# A nanobody against a bacterial cupin domain

The target is a bacterial protein containing a cupin type-2 domain, and the binder is a nanobody.

Target sequence: MKEAKVSRKVFCTQLKGSQRFLRLLGDSNKVKGLKAGLVTLKPKESMGEHKTENKEEALIILKGSAMAYFGKNHKLKIPENSFVFIPPETLHNIKNCGSKILQYVYVTAQVVFSKSR

Starting nanobody: QVQLVESGGGLVQAGDSLRLSCAASGRTSDIIQMAWFRQAPGKEREFVAAINVPTDSTYYADSVRGRFTISKDNAKNTVNLRMNSLKSEDTAIYYCAAKTSFTDISSVIRGEKLYWGQGTQVTVSS

A model of the two together, with the target as the first chain:
Amino acid sequence: MKEAKVSRKVFCTQLKGSQRFLRLLGDSNKVKGLKAGLVTLKPKESMGEHKTENKEEALIILKGSAMAYFGKNHKLKIPENSFVFIPPETLHNIKNCGSKILQYVYVTAQVVFSKSR
Amino acid sequence: QVQLVESGGGLVQAGDSLRLSCAASGRTSDIIQMAWFRQAPGKEREFVAAINVPTDSTYYADSVRGRFTISKDNAKNTVNLRMNSLKSEDTAIYYCAAKTSFTDISSVIRGEKLYWGQGTQVTVSS
Repeated sequence: MKEAKVSRKVFCTQLKGSQRFLRLLGDSNKVKGLKAGLVTLKPKESMGEHKTENKEEALIILKGSAMAYFGKNHKLKIPENSFVFIPPETLHNIKNCGSKILQYVYVTAQVVFSKSR
Repeated sequence: QVQLVESGGGLVQAGDSLRLSCAASGRTSDIIQMAWFRQAPGKEREFVAAINVPTDSTYYADSVRGRFTISKDNAKNTVNLRMNSLKSEDTAIYYCAAKTSFTDISSVIRGEKLYWGQGTQVTVSS
């Protein structure tokens, strides 16, 4: 069987189940421009404070609602079925402050400003 | 359950480099953070480095920042610790650890509710 030698061109992954983290796109898929994952947070859990660095990030809230923290004193409640954009160099943390499971997809893309002509 | 097996320890000279690896098995899809700790004889186990798997964010103890690098290989379910510019003070048993719940990194740094490997010895001679 040579299945390990064939790169996928198009694929589909159903977003179901209760996995805490499922990587949807990453290095193992030979994808260079995007990373993506499905995150499931129980009440009171958080992704952990981190910075987007040289990446743009989008979130899609599938279930529950998120509380997004931007530094110490800025927060935004993000309801179910929302799309969120987070620009580069943004310190943030996504937390489940509700009583239901929070499930969301994130997608990141590196911002390239180099002269690649 | 998650099982962790460290490798790559050994005897080296001060100034040398060494690479530790930690292979994870079992329910690896539940792993959210991976970390390295170390314990020198007669001392408490101390935090060395951690990586948040979803974000690739990395964290280091002050004593190793700039010298050690944590990284992961998702295809092999491994986390690595590259240790450069080793000092005699780095002599310790190095433990791989994993967390399967989402929490702030401070919980990991404090060693709370982690799965642990058996450890690998690193000895740095002067």

The site combines target strand residues, including F21, R23, K35, V39, L41 and Y106, with R20 and a loop running from E45 to E53. The nanobody meets it mainly through its CDR2 and CDR3 loops. Numbering is sequential along each chain, rather than by an antibody scheme.

All structures and binding effects here are computed, not measured, and may be mistaken. Substitutions are always in the binder, and each variant is compared with the template, the best design up to that point.

## CDR2 and position 101 of CDR3

Problem: What does S101E in CDR3 do to the starting design?

Solution: Predicted binding is weaker. The serine only grazes target R20 and E45, and the variant cannot be placed reliably. Glutamate might pair with R20, but its extra length or repulsion from E45 could outweigh that.

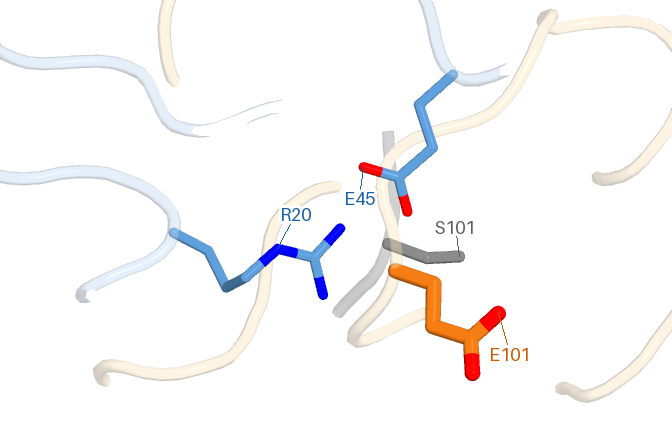
S101E near target R20 and E45, with the old side chain gray, the new one orange and target residues blue. These views use one predicted model apiece and draw its polar contacts as dashes; the text follows the consensus of the predictions, so the two can differ.

Problem: How does P54V in CDR2 compare with the template?

Solution: It ranks about the same and is not kept. Valine lies against target F21 and M47 as proline does. The backbone hydrogen bond to target Y106 disappears, while binder N74 gains one to target D27. A compact nonpolar side chain seems sufficient here, even without the proline ring.

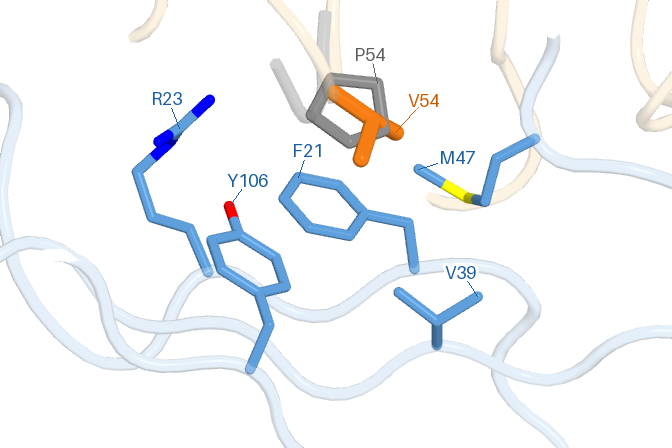
P54V with target F21, R23, M47 and Y106.

Problem: What follows from pairing P54E with S57V in CDR2?

Solution: The predicted effect is negative, and no dependable pose emerges. Glutamate would bring a charge to the greasy surface of target F21 and M47, a plausible cost. The serine at 57 only brushes target H50, but its replacement could also contribute.

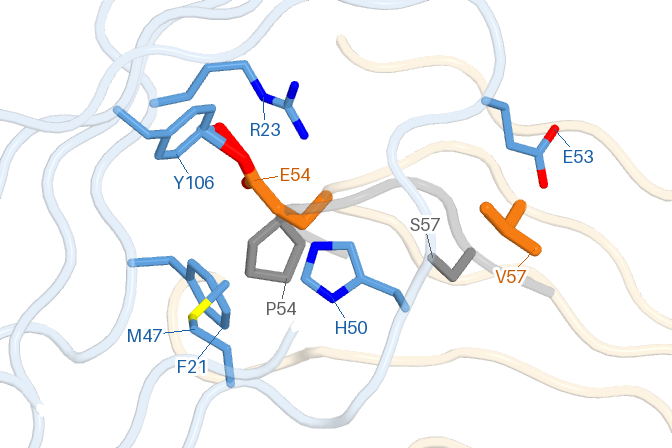
P54E and S57V with target F21, M47, H50 and Y106.

Problem: How does the nanobody fare with S29K in CDR1 plus V53M and P54N in CDR2?

Solution: It is expected to be a weaker binder. In the template, binder V53 and P54 both rest on target F21, while S29 skims target Q19 and F21. A longer residue at 53 and a polar one at 54 may spoil that fit, though the variant's position is too uncertain to tell.

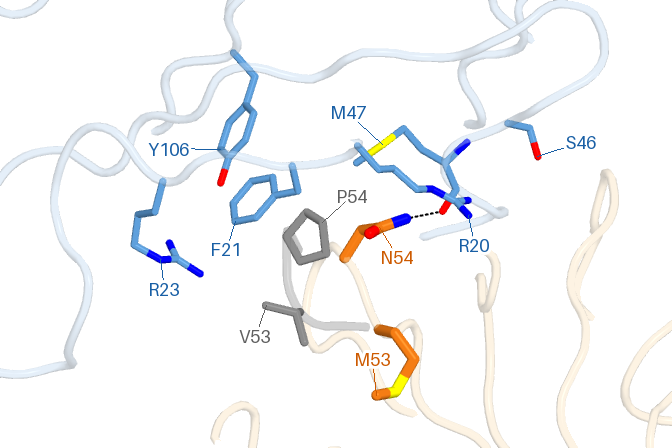
P54N and V53M with target F21, R23, M47 and Y106.

Problem: What happens when P54K is combined with S101N and F102T in CDR3?

Solution: The variant ranks worse and has no trustworthy pose. Binder F102 normally nestles among target R20, V39, L41, E45, S46 and M47, a space threonine is probably too small to fill. Lysine also puts a charge by target F21, so no single substitution can be blamed.

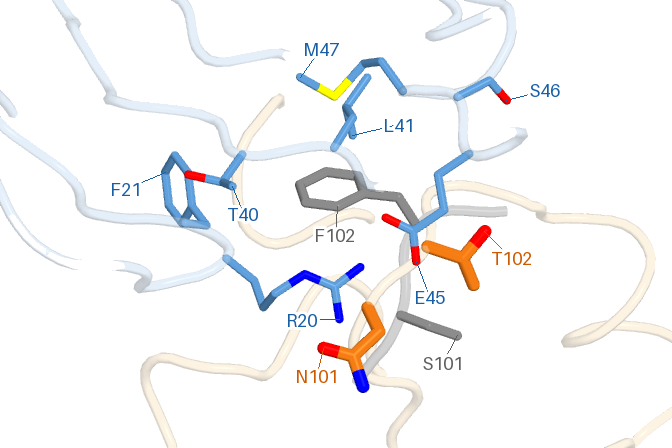
F102T and S101N, laid onto the earlier design's pose, with target R20, L41, E45 and M47.

Problem: What is the effect of shortening two side chains with T55S and S101G?

Solution: The pair is predicted to destabilize the complex. Binder T55 leans on target M47 and H50, and serine lacks its methyl group. Glycine may also loosen CDR3. Both explanations are tentative, since the variant's placement is unresolved.

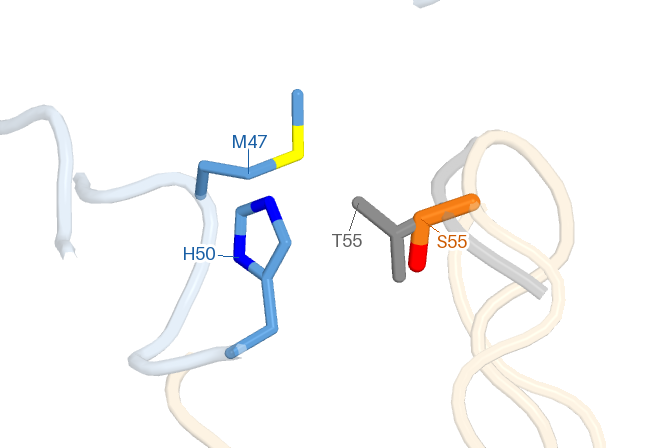
T55S, laid onto the earlier design's pose, with target M47 and H50.

## The CDR2 face near target M47 and H50

Problem: What comes of lengthening two CDR2 side chains with T55R and S57Y?

Solution: Predicted binding is much stronger, and this variant becomes the template. Where threonine touches target M47 and H50, arginine extends along M47 and Y106 and forms a salt bridge with target E57. Tyrosine turns a glancing contact with target H50 into packing and a hydrogen bond.

Nearby contacts shift too: binder N52 loses its hydrogen bond to target M47, while binder T103 gains a backbone bond to target S46. The longer side chains appear to reach surface that the short ones leave unused, but their contributions cannot be separated.

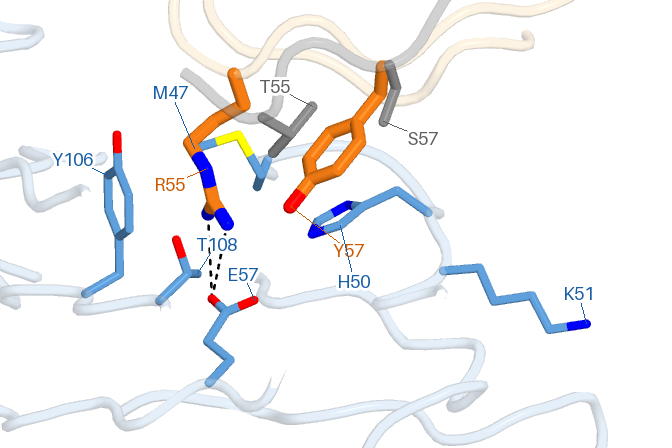
T55R and S57Y with target M47, H50, E57 and Y106.

Problem: How does this template respond to Q33N in CDR1 with R55L and Y59G in CDR2?

Solution: It ranks far worse, with no reliable pose. Leucine cannot form the salt bridge to target E57, and glycine removes the tyrosine that hydrogen-bonds to the backbone of target E49. These losses probably matter more than shortening binder Q33, which hardly reaches target M47.

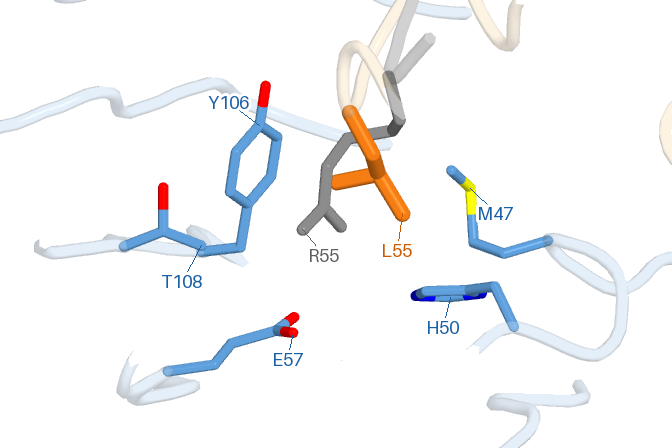
R55L with target M47, H50, E57 and Y106.

Problem: What do Y57H and F102T do together?

Solution: The predicted effect is strongly negative. Histidine shortens the residue facing target H50, and threonine removes the ring beside target V39, L41 and M47. The variant cannot be positioned with confidence, but lost packing in both loops is a reasonable explanation.

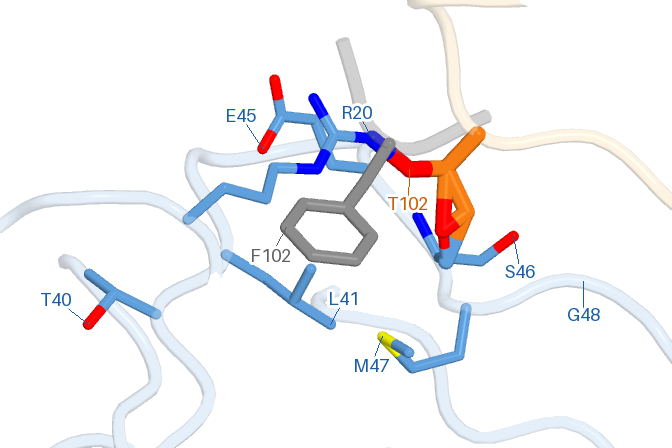
F102T with target R20, L41, E45 and M47.

Problem: Where does the CDR2 combination N52L, R55F and Y57S rank?

Solution: It ranks worse. Leucine adds packing against target M47 and H50. Phenylalanine touches target M47, H50, E57, Y106 and T108, and its backbone hydrogen-bonds to target K55. However, the salt bridge to target E57 is gone, and serine keeps contact with H50 without tyrosine's hydrogen bond. Extra nonpolar contact apparently fails to make up for what the arginine and tyrosine provide.

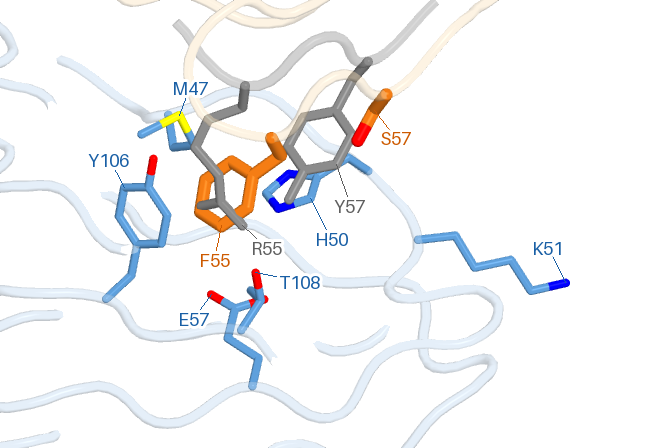
R55F and Y57S with target M47, H50, E57 and Y106.

## The CDR3 contact patch and its CDR2 neighbors

Problem: What is the result of Y57L, Y59F and F102A?

Solution: The variant is expected to be a much weaker binder, and its pose is uncertain. The first two substitutions remove the hydroxyls available to target H50 and the E49 backbone. Alanine would leave the patch around target V39, L41 and M47 largely uncovered. Any of these could contribute.

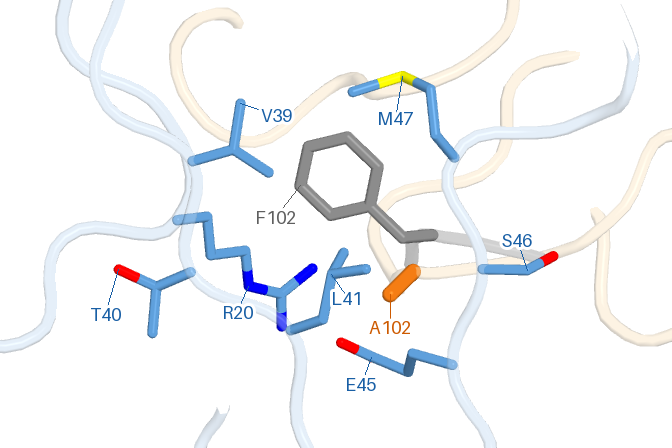
F102A, laid onto the earlier design's pose, with target R20, V39, L41 and M47.

Problem: How do P54A, S101N and F102Y affect the template?

Solution: They are predicted to destabilize the complex greatly, and no convincing pose is found. Alanine offers target F21 less surface than proline, and asparagine adds bulk near target R20 and E45. Tyrosine preserves the aromatic ring at 102, so this result says little about that substitution alone.

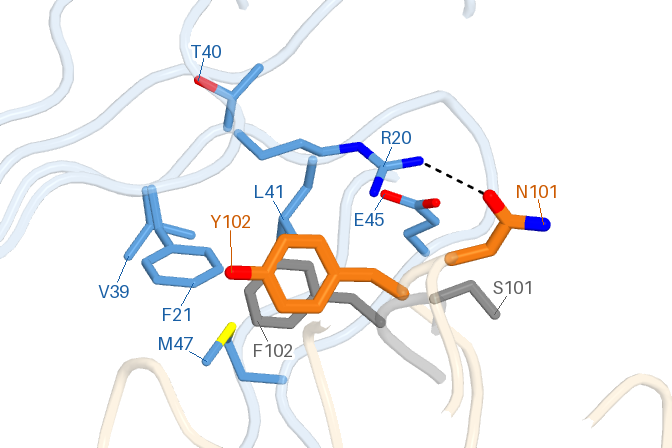
F102Y and S101N with target R20, V39, L41 and E45.

Problem: Does D56E in CDR2 change the ranking?

Solution: Predicted binding is essentially unchanged, and the template stays. The aspartate, which forms a salt bridge with target K35 in the starting design, now only brushes it. Glutamate makes a similarly faint contact with target R23, so the extra length seems to add little here.

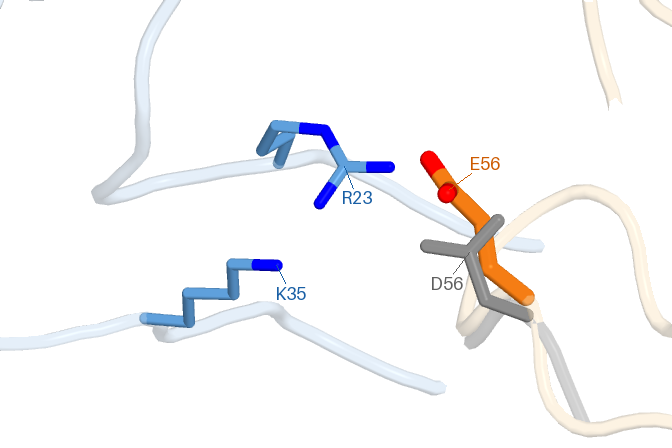
D56E with target R23 and K35.

Problem: What happens when D56E is joined by Q33Y and F102W?

Solution: The predicted effect is positive, and all three substitutions are carried forward. Tryptophan retains the packing on target R20, V39, L41, E45 and M47, extends it to F21, and hydrogen-bonds to the backbone of R20 and T40. Binder D30 gains a salt bridge with target R20, and binder I32 settles against the same residue, although binder D104 loses a backbone bond to target S46.

Binder Y33 only skims target M47 and G48, and binder E56 only skims R23 and K35. Tryptophan therefore looks the likeliest contributor, but it is not tested alone.

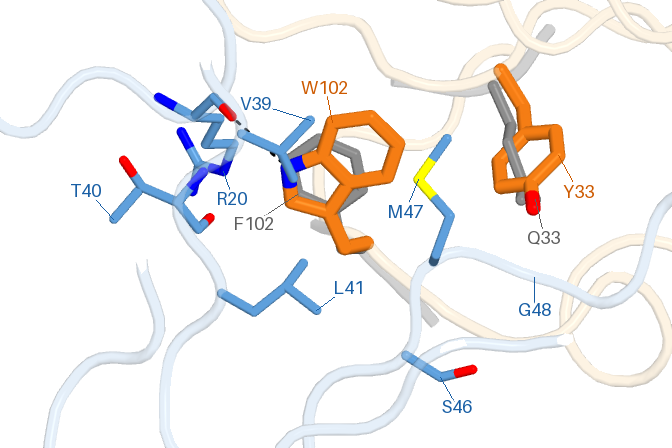
F102W and Q33Y with target R20, V39, T40, L41, M47 and G48.

Problem: What does N52R in CDR2 do to the new template?

Solution: Predicted binding is much weaker. The asparagine scarcely meets target M47, whereas arginine hydrogen-bonds to the M47 and G48 backbone and both bonds to and presses against H50. Meanwhile, binder P54, Y57 and W102 lose hydrogen bonds to target R23, H50 and T40, respectively. The large side chain may disturb its neighbors' fit, although the contacts do not fully explain so large a drop.

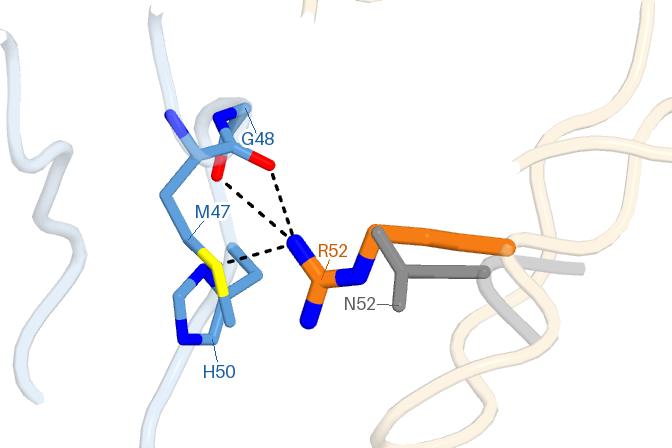
N52R with target M47, G48 and H50.

Problem: How does W102Y in CDR3 compare?

Solution: It is expected to be a stronger binder and becomes the template. Tyrosine keeps the hydrogen bond to the target R20 backbone and most of the packing, giving up the contact with F21 and the bond to T40. In CDR2, binder N52, V53 and P54 regain hydrogen bonds to target M47, R23 and Y106. Binder K72 no longer sits near the like charge of target R23, though binder Y57 loses its bond to H50.

The smaller ring may let both loops seat better. This also suggests that the earlier setback with tyrosine at 102 comes from P54A, S101N or the different template.

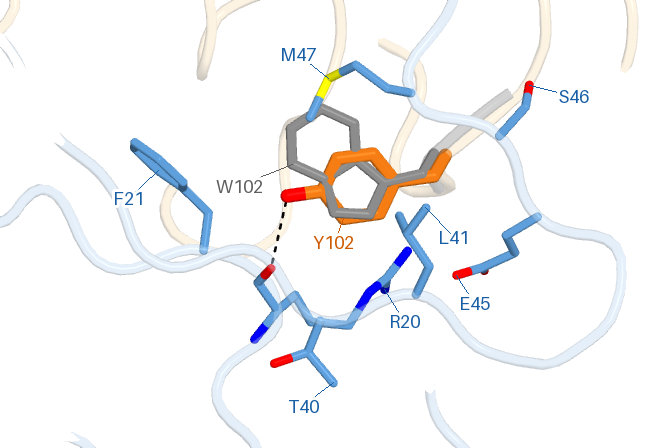
W102Y with target R20, F21, T40, L41 and M47.

Problem: What is the effect of E56N in CDR2 with D104P in CDR3?

Solution: The variant ranks far worse and cannot be placed reliably. In this template, binder E56 forms salt bridges with target R23 and K35. Binder D104 forms another with target K95 and hydrogen-bonds to S46 and N93. Removing both negative charges would forfeit these salt bridges, and proline may also distort CDR3.

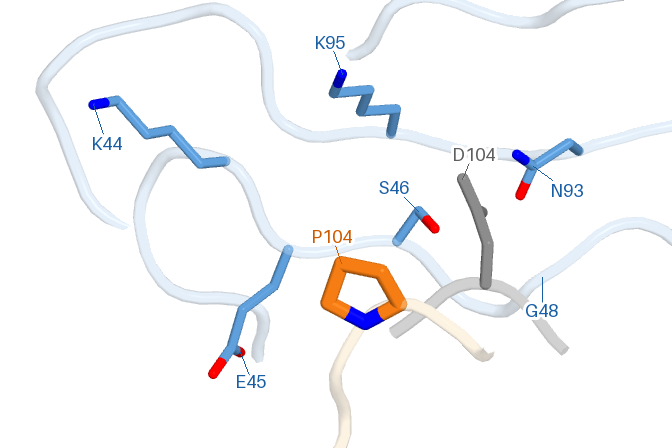
D104P with target S46, N93 and K95.

## The complete interface

The best design is the W102Y variant, which differs from the start by Q33Y, T55R, D56E, S57Y and F102Y. It ranks far better than the starting nanobody, and its predicted interface is moderately confident.

Final nanobody: QVQLVESGGGLVQAGDSLRLSCAASGRTSDIIYMAWFRQAPGKEREFVAAINVPREYTYYADSVRGRFTISKDNAKNTVNLRMNSLKSEDTAIYYCAAKTSYTDISSVIRGEKLYWGQGTQVTVSS

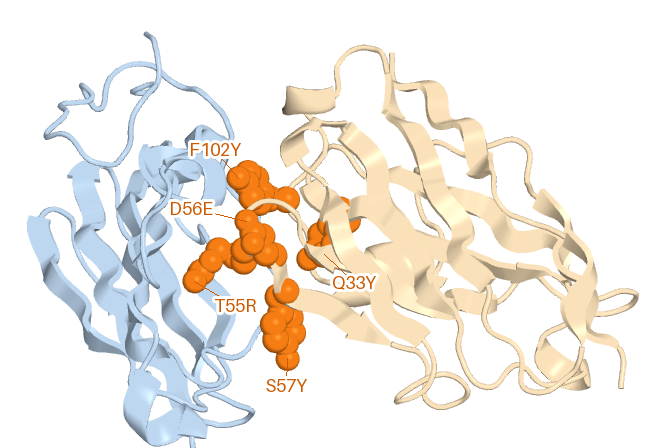
The final complex, with the target pale blue, the binder pale orange and side chains that differ from the start shown as orange spheres.

In CDR2, the predictions favor arginine at 55, lying along target M47, H50 and Y106 to reach target E57, together with tyrosine at 57 against target H50, K51 and E53. They also favor a compact nonpolar residue, proline or valine, at 54 beside target F21. The final design retains binder N52 and Y59, which hydrogen-bond to the target loop's backbone.

In CDR3, they favor an aromatic ring at 102 over target R20, V39, L41 and M47, with tyrosine ranking above tryptophan. Acidic residues at binder positions 56 and 104 complement target R23, K35 and K95, though their removal is tested only jointly.

The predictions argue most directly against arginine at 52 and glutamate at 101. With less certainty, because the substitutions come in combinations, they disfavor other replacements of binder S101, polar or charged residues at 54, small residues at 102, and nonpolar replacements for binder R55.